The target is the Longin domain of vesicle-associated membrane protein 7A from Dictyostelium discoideum.

Target sequence: ILYACVSYKGVCLVEHKIANGNFIDLARRLITKIPPTSKKIYTSENHNFHYISENDLAFLCLCHEKLGVQIPSEFLSDIRQQFIRSYGQSFSQNSPTATYDPFIRVL

Starting antibody Fv, numbered sequentially along each chain: VH: QVQLVQSGAEVKKPGASVKVSCKASGYTTLYAIVNWVRQAPGQGLEWMGEIIPIFGFTYYDEKFQGRVTMTRDTSISTAYMELSRLRSDDTAVYYCARTDFYDHDLREYWGQGTTVTVSS VL: DIQMTQSPSFLSASVGDRVTITCRASQSVSSWLAWYQQKPEKAPKRLIYKASNLDSGVPSRFSGSGSGTEFTLTISSLQPEDFATYYCQQLQHAPETFGQGTKLEIK

Structure prediction before any mutation:
């Protein structure tokens, strides 16, 4: 997993990256286009971009294409369960800076 | 202001492939989604898929999976849609539509359409 | 796939009339619905995005409303240039399906 992010209503709450690049900027802009309840796997020659969302809470990751679709999909499902377990319904697009930083270790 | 100019009309035989181009001119951003939509004669609009040009990320409607390939060349601001193993019911006008997503919801631009006729 | 059903399929009205076109989704699309106008031999033009937001340059006589599964496009005072076919499109779940269209003729 090269990058992962949790967003709520188009605002990134927490993210973790292994590499810098223009794909992080793309991810941050793309979260404003994620419907409230949706899922999609974008494919490319070298990378896949996965997201799942439910009730405006979105989980997304960027992976090498060689990782396939199964491992990233399970990762997103797992971090969703953990995020909901940690914060329940107590999250906001206007939370103070670093509110969700403890979750970085999960990403 | 962005304008999308598509390649010219094509006549193809069943079993052939067609590649339609969509060039963006004017001021463009790196962060966009290009959709491909077709319209058979006298019919409604049918969504085919999308590409995010900056990294070539694609998503296709399942009904075209295996026959459609969407690509781009960012150096000339051009997106491409290729449809293979053509059949007569692929006769349609093919449109590209571009939506930028830098900073906020931006305007949506459409190409003029490319007529593709598939006949024996 | 989400099926989008427009009604009516065909509508004839006079200049100055109030016109209403409805769009029904087979499952919820939240507010992720757009309305398009298409004139003969022209590309579609987006009028409304996210159910109720007017696109730039669209006359204020056009309005959109609804959420979930039922949506309405209203033209408050029909003008001669409003002769066209109108489509709704849901953007909640790929494939981003269109309604079958409503052909509006001006008497």
């Amino acid at each position: 997993i090269l990058y992962a992010c949790v967003s709520y209503k188009g605002v990134c709450l927490v993210e973790h990256k292994i590499a810098n690049g223009n794909f992080i900027d793309l991810a941050r802009r793309l979260i404003t286009k994620i419907p409230p309840t949706s899922k999609k796997i974008y494919t490319s020659e070298n990378h896949n971009f996965h997201y799942i969302s439910e009730n405006d809470l979105a989980f997304l990751c960027l992976c090498h294409e060689k990782l396939g679709v199964q491992i990233p999909s399970e990762f997103l499902s797992d971090i969703r369960q953990q995020f909901i377990r940690s914060y329940g319904q107590s999250f906001s697009q206007n939370s103070p800076t670093a509110t969700y930083d403890p979750f970085i270790r999960v990403l | 202001q962005v304008q999308l100019v598509q390649s010219g009309a094509e006549v193809k035989k069943p079993g052939a492939s067609v590649k339609v181009s969509c060039k963006a001119s004017g001021y463009t951003t790196l962060y966009a989604i290009v959709n491909w939509v077709r319209q058979a004669p006298g019919q409604g609009l049918e969504w085919m898929g999308e590409i995010i040009p900056i990294f070539g990320f694609t998503y296709y409607d399942e009904k075209f999976q295996g026959r459609v390939t969407m690509t781009r060349d960012t150096s000339i601001s051009t997106a491409y849609m290729e449809l293979s193993r053509l059949r007569s019911d692929d006769t349609a006008v093919y449109y590209c539509a571009r939506t930028d997503f830098y900073d906020h919801d931006l305007r949506e631009y459409w190409g003029q359409g490319t007529t593709v006729t598939v006949s024996s | 796939d989400i099926q989008m059903t427009q009604s009516p399929s065909f509508l004839s009205a006079s200049v100055g009339d109030r016109v209403t076109i409805t769009c029904r989704a087979s499952q919820s699309v939240s507010s992720w619905l757009a309305w398009y106008q298409q004139k003969p031999e022209k590309a579609p033009k987006r009028l409304i995005y996210k159910a109720s937001n007017l696109d730039s340059g669209v006359p204020s006589r056009f309005s959109g409303s609804g959420s979930g599964t039922e949506f309405t496009l209203t033209i408050s005072s029909l003008q001669p240039e409003d002769f066209a076919t109108y489509y709704c499109q849901q953007l909640q779940h790929a494939p981003e399906t269109f309604g079958q269209g409503t052909k509006l003729e001006i008497k």

Every structure and binding outcome here is computed rather than measured.

## Mutant 1: heavy F101L

Heavy F101, in CDR-H3, lies against L26, R29, L30 and K33 on a target helix. Swapping it for leucine is expected to enhance affinity, so this mutant becomes the reference, the design that the next swaps are built on and compared with.

Leucine touches only target R29 and K33, but its backbone now hydrogen-bonds to R29, while heavy Y31 loses contact with that arginine. A smaller side chain may let the loop sit more comfortably against the helix.

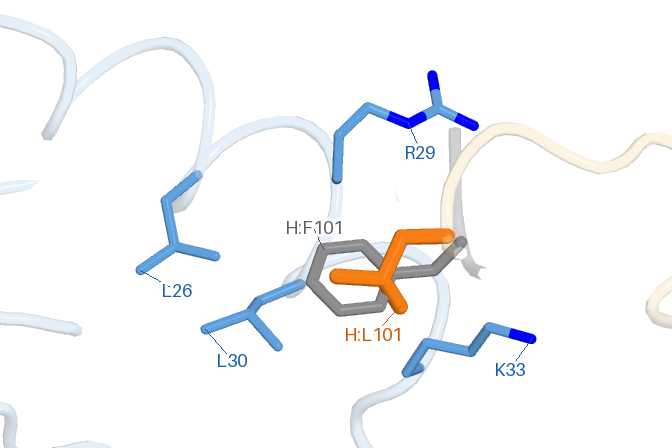
Heavy F101L beside target L26, R29, L30 and K33, with the old side chain gray, the new one orange and target residues blue. Each close-up shows one of several predicted models, with close polar atoms joined by dashes; the text follows the consensus of the predictions, so the two can differ.

## Mutant 2: heavy I52M + F57T + L101W

In CDR-H2, heavy I52 touches target L26, L30 and Y42, and heavy F57 nestles among target L26, Y42, S44, H47, N48, F49 and L62. Heavy L101 meets target R29 and K33. The combination is expected to reduce affinity sharply, and the reference stands.

The complex cannot be modelled with confidence, so the new contacts are unknown. Threonine probably cannot fill the space left by the ring, though either other swap could also be responsible.

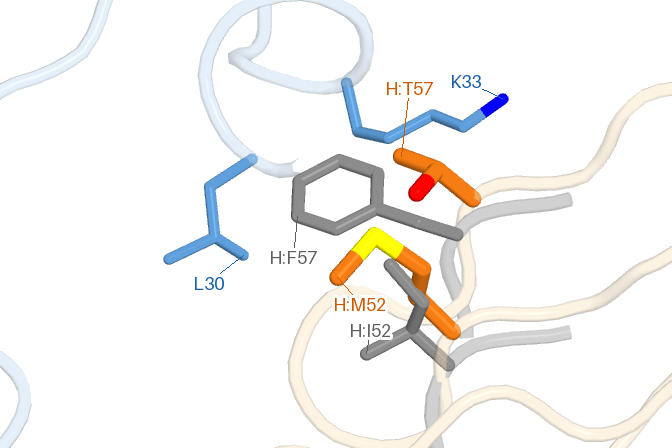
Heavy F57T + I52M near target L30 and K33, with the old binder overlaid on the new pose.

## Mutant 3: heavy I54V + heavy L106E + light Q92Y

Heavy I54 rests on target N22 and L26, heavy L106 grazes target K33, and light Q92, in CDR-L3, hydrogen-bonds to the backbone of target T37. These swaps are expected to reduce affinity and are not kept.

The valine retains only L26, and the glutamate forms a salt bridge with K33. The tyrosine covers target P35, P36 and T37 and keeps the T37 bond, but loses glutamine's backbone hydrogen bond to target S38. Light E96 also loses its salt bridge to target K40. The bulky ring may shift CDR-L3, but its effect is not isolated.

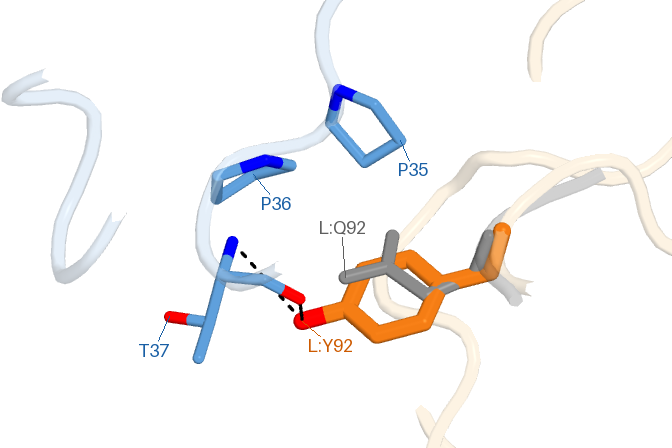
Light Q92Y beside target P35, P36 and T37.

## Mutant 4: light S31N + Q92M + H93Q

Light S31 has no stable target contact, light Q92 hydrogen-bonds with target T37 and S38, and light H93 just brushes T37. This set is expected to enhance affinity slightly and becomes the reference.

Methionine lies along target P35, P36 and T37 and, unlike tyrosine, preserves the backbone bond to S38. The other new residues make no lasting contact, and light E96 again loses target K40. A flexible, nonpolar chain on the prolines is a plausible source of the gain, although the swaps cannot be separated.

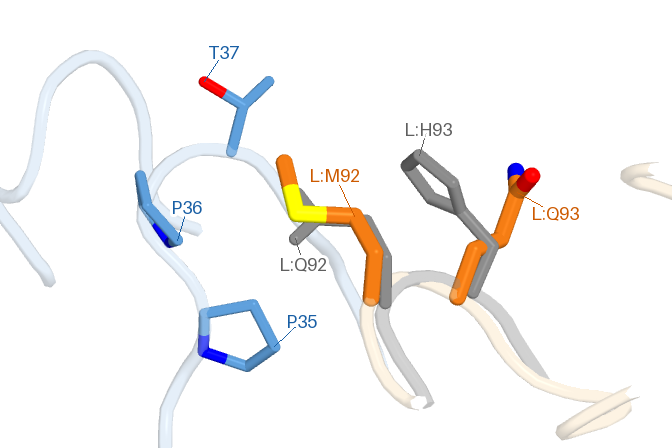
Light Q92M + H93Q with target P35, P36 and T37.

## Mutant 5: heavy D103P

Heavy D103 sits in CDR-H3 without consistently touching the target. Proline is expected to leave affinity about the same, so aspartate stays.

Proline finds no partner either. Heavy Y31 regains target R29 while light M92 loses target P35, small shifts that may cancel.

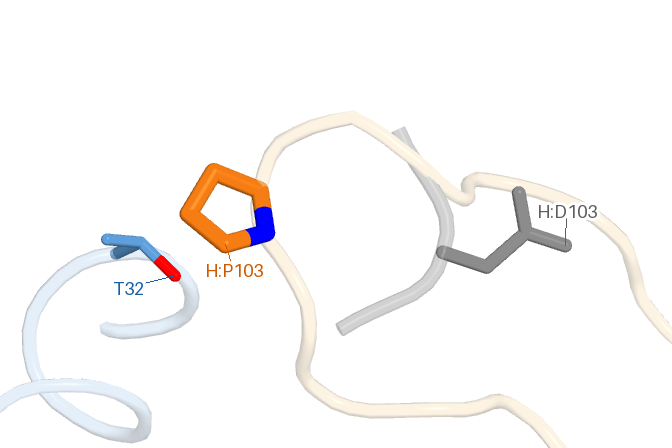
Heavy D103P near target T32, with the old binder superimposed on the new pose.

## Mutant 6: heavy F55L

Heavy F55, in CDR-H2, covers N22, F23 and L26 on the target helix. Little change in affinity is expected from leucine, and the reference is retained.

Leucine holds N22 and F23 but gives up L26. Elsewhere, heavy F57, L101 and L106 pick up target T43, L30 and K33, respectively. A hydrophobic side chain seems sufficient here, aromatic or not.

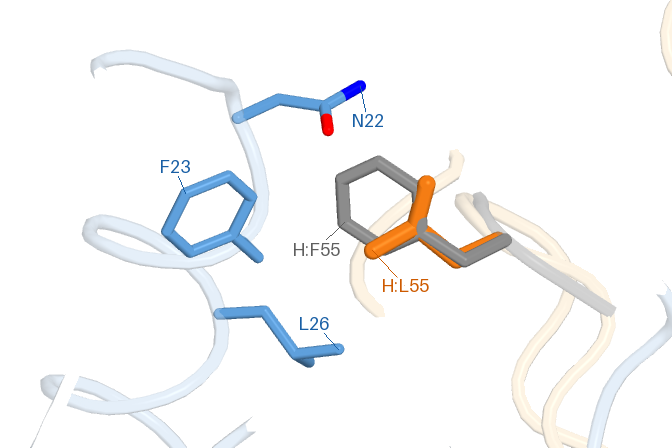
Heavy F55L against target N22, F23 and L26.

## Mutant 7: heavy P53V + I54V + F55N

Heavy P53 makes no lasting contact, heavy I54 touches target L26, and heavy F55 spans target N22, F23 and L26. Changing them together is expected to reduce affinity, so the mutant is dropped.

Heavy V53 stays off the target and heavy V54 touches N22 and L26. The asparagine only hydrogen-bonds to N22. Heavy I52 and F57 lose target L30 and N48, respectively, while heavy L106 gains target K33. Since leucine is tolerated at heavy 55, the loss of nonpolar cover is a reasonable suspect, though removing proline could also loosen the loop.

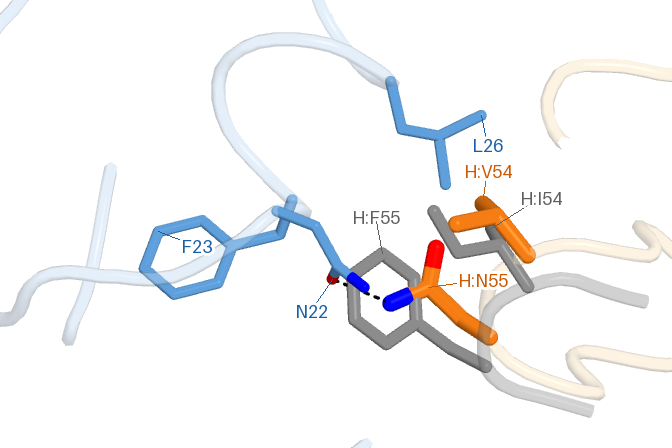
Heavy F55N + I54V beside target N22, F23 and L26.

## Mutant 8: heavy Y102D + L106E

In CDR-H3, heavy Y102 leans on target R29, while heavy L106 has no stable contact in the reference. The pair is expected to enhance affinity and is carried forward as the new reference.

Aspartate stays against R29 and adds a salt bridge to it, glutamate bridges to target K33, and heavy Y31 regains R29. Matching the helix's positive charges probably explains the gain. L106E also appears in mutant 3, so its bridge does not guarantee a benefit in every combination.

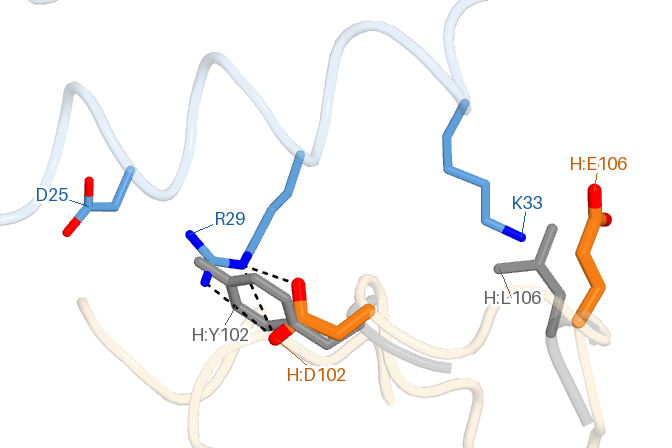
Heavy Y102D + L106E with target D25, R29 and K33.

## Mutant 9: heavy I54V + heavy D102S + light M92Q

Heavy I54 contacts target L26, heavy D102 pairs with target R29, and light M92 lies along target P35, P36 and T37. Together the swaps are expected to reduce affinity, and none is adopted.

Valine keeps L26. Serine offers R29 a hydrogen bond in place of the salt bridge, and heavy L101 no longer rests against that arginine. Glutamine bonds with target T37 and S38 but leaves the prolines. Lost charge pairing and packing seem to outweigh a new salt bridge from heavy D105 to target K33.

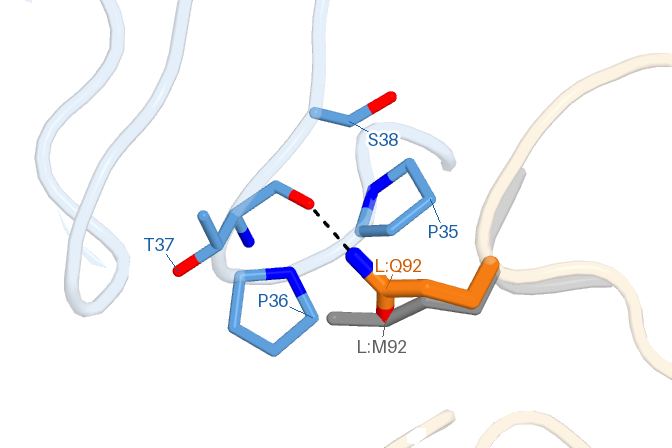
Light M92Q alongside target P35, P36, T37 and S38.

## Mutant 10: heavy D100A

Heavy D100, also in CDR-H3, has no regular partner on the target. Predicted affinity hardly moves with alanine, and the reference holds.

Alanine only skims target K33. Heavy L101 trades its K33 contact for a backbone bond to target R29, heavy E50 loses its hydrogen bond to target Y42, and heavy I52 loses target L30. This suggests that an acid in the loop adds little unless it meets a positive partner.

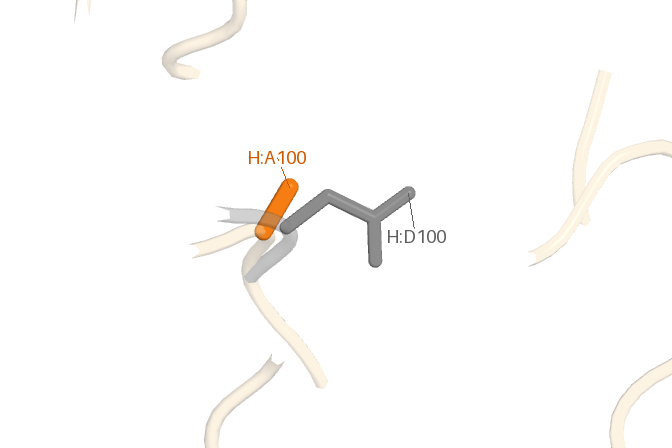
Heavy D100A, with no target residue near enough to draw.

## Mutant 11: light W32F

Light W32, in CDR-L1, stretches across target K33, I34, P35 and P36. Phenylalanine is expected to give similar affinity, and tryptophan remains.

The smaller ring keeps just the prolines. Light S30 gains target P36, heavy I54 gains target N22, and heavy F57 loses target L62. Aromatic rings stack well on proline, which may be this position's main contribution.

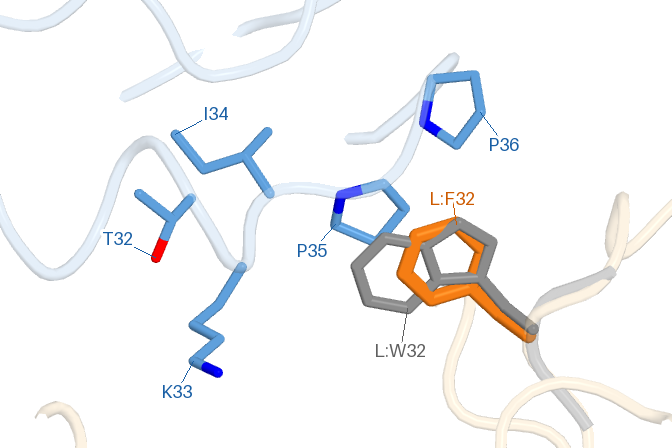
Light W32F near target T32, K33, I34, P35 and P36.

## Mutant 12: heavy L30T + heavy D102N + light M92S

Heavy L30, in CDR-H1, has no persistent contact, heavy D102 bridges to target R29, and light M92 covers target P35, P36 and T37. This mutant is expected to reduce affinity and is set aside.

Threonine stays clear, asparagine only grazes target R29 and T32, and serine retains just the backbone bond to target S38. Heavy I54 loses target L26, though heavy L101 gains a backbone bond to R29 and light S30 reaches P36. As in mutant 9, the salt bridge and methionine packing vanish together, so either could account for the decline.

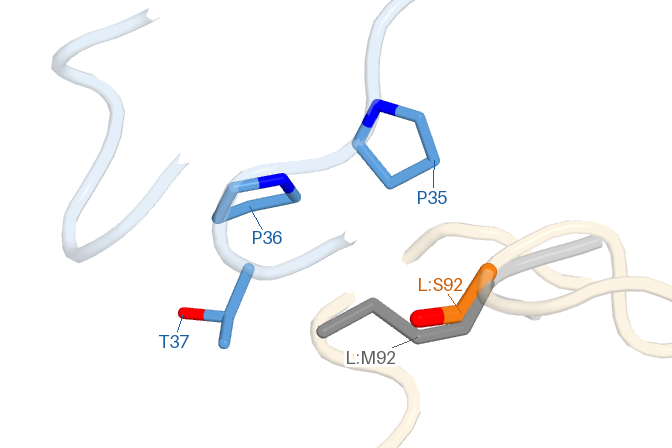
Light M92S beside target P35, P36 and T37.

## Mutant 13: heavy A32V + I54V + F55L

Heavy A32 lacks a stable contact, heavy I54 touches target L26, and heavy F55 meets target N22, F23 and L26. No clear affinity change is expected, so the reference stays.

The new residues reproduce those contacts, suggesting that conservative hydrophobic swaps are tolerated. That makes I54V a less likely cause of the losses in mutants 3, 7 and 9.

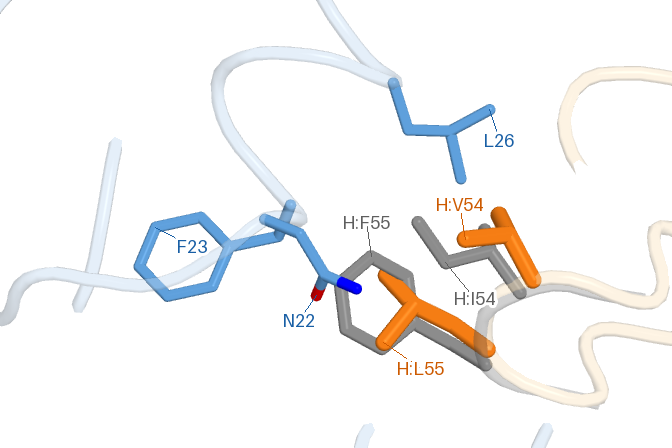
Heavy F55L + I54V with target N22, F23 and L26.

## Mutant 14: heavy Y31F

Heavy Y31, in CDR-H1, sits against target D25, L26 and R29. Removing its hydroxyl is expected to leave affinity essentially unchanged, and tyrosine is kept.

Phenylalanine touches the same residues, so the ring appears sufficient. Light E96 recovers its salt bridge to target K40, and heavy F57 loses target N48.

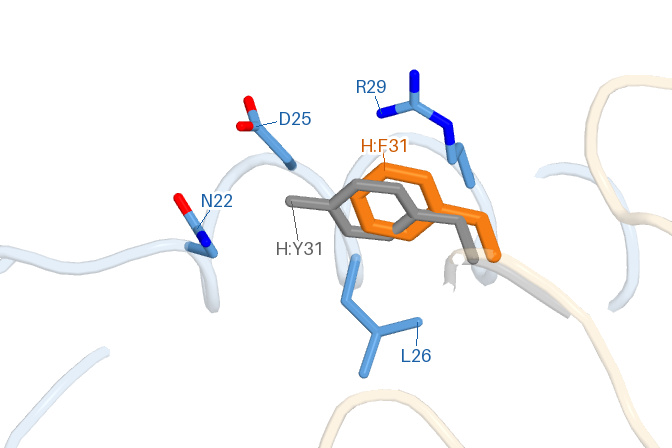
Heavy Y31F near target N22, D25, L26 and R29.

## What the predictions favor

The best design overall is mutant 8, carrying heavy F101L + Y102D + L106E and light S31N + Q92M + H93Q. Together these are expected to enhance affinity greatly over the start, and the interface is modelled with confidence.

Final sequence: VH: QVQLVQSGAEVKKPGASVKVSCKASGYTTLYAIVNWVRQAPGQGLEWMGEIIPIFGFTYYDEKFQGRVTMTRDTSISTAYMELSRLRSDDTAVYYCARTDLDDHDEREYWGQGTTVTVSS VL: DIQMTQSPSFLSASVGDRVTITCRASQSVSNWLAWYQQKPEKAPKRLIYKASNLDSGVPSRFSGSGSGTEFTLTISSLQPEDFATYYCQQLMQAPETFGQGTKLEIK

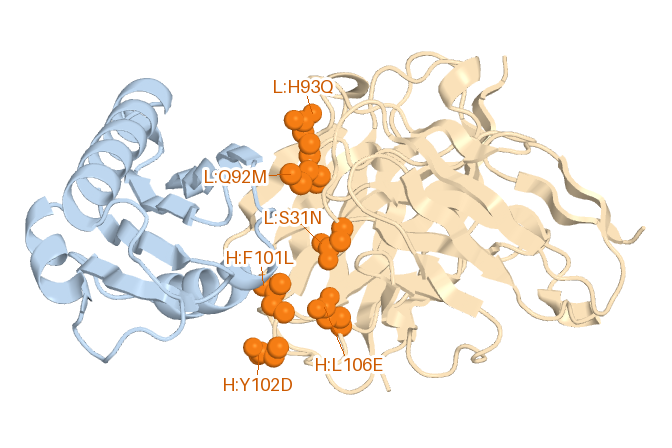
The whole final complex, with the target pale blue, the binder pale orange and side chains that differ from the start as orange spheres.

The predictions favor hydrophobic cover around target L26 and Y42, supplied by heavy I52 and the extensively packed F57, with a ring at heavy 31 and nonpolar side chains at heavy 54 and 55. Along the target strand, heavy E50 pairs with K40, heavy T58 hydrogen-bonds to T43, and heavy Y59 rests on K40 and Y42, although no swap tests these positions.

In CDR-H3, they favor leucine over phenylalanine at heavy 101, and acids at heavy 102 and 106 facing target R29 and K33. Target P35 and P36 suit an aromatic at light 32 and, more tentatively, methionine at light 92.

The changes to avoid, each seen only in combinations predicted to weaken binding, are small polar residues at heavy 55 or 57, methionine at heavy 52, tryptophan at heavy 101, serine or asparagine at heavy 102, and tyrosine or a polar side chain at light 92.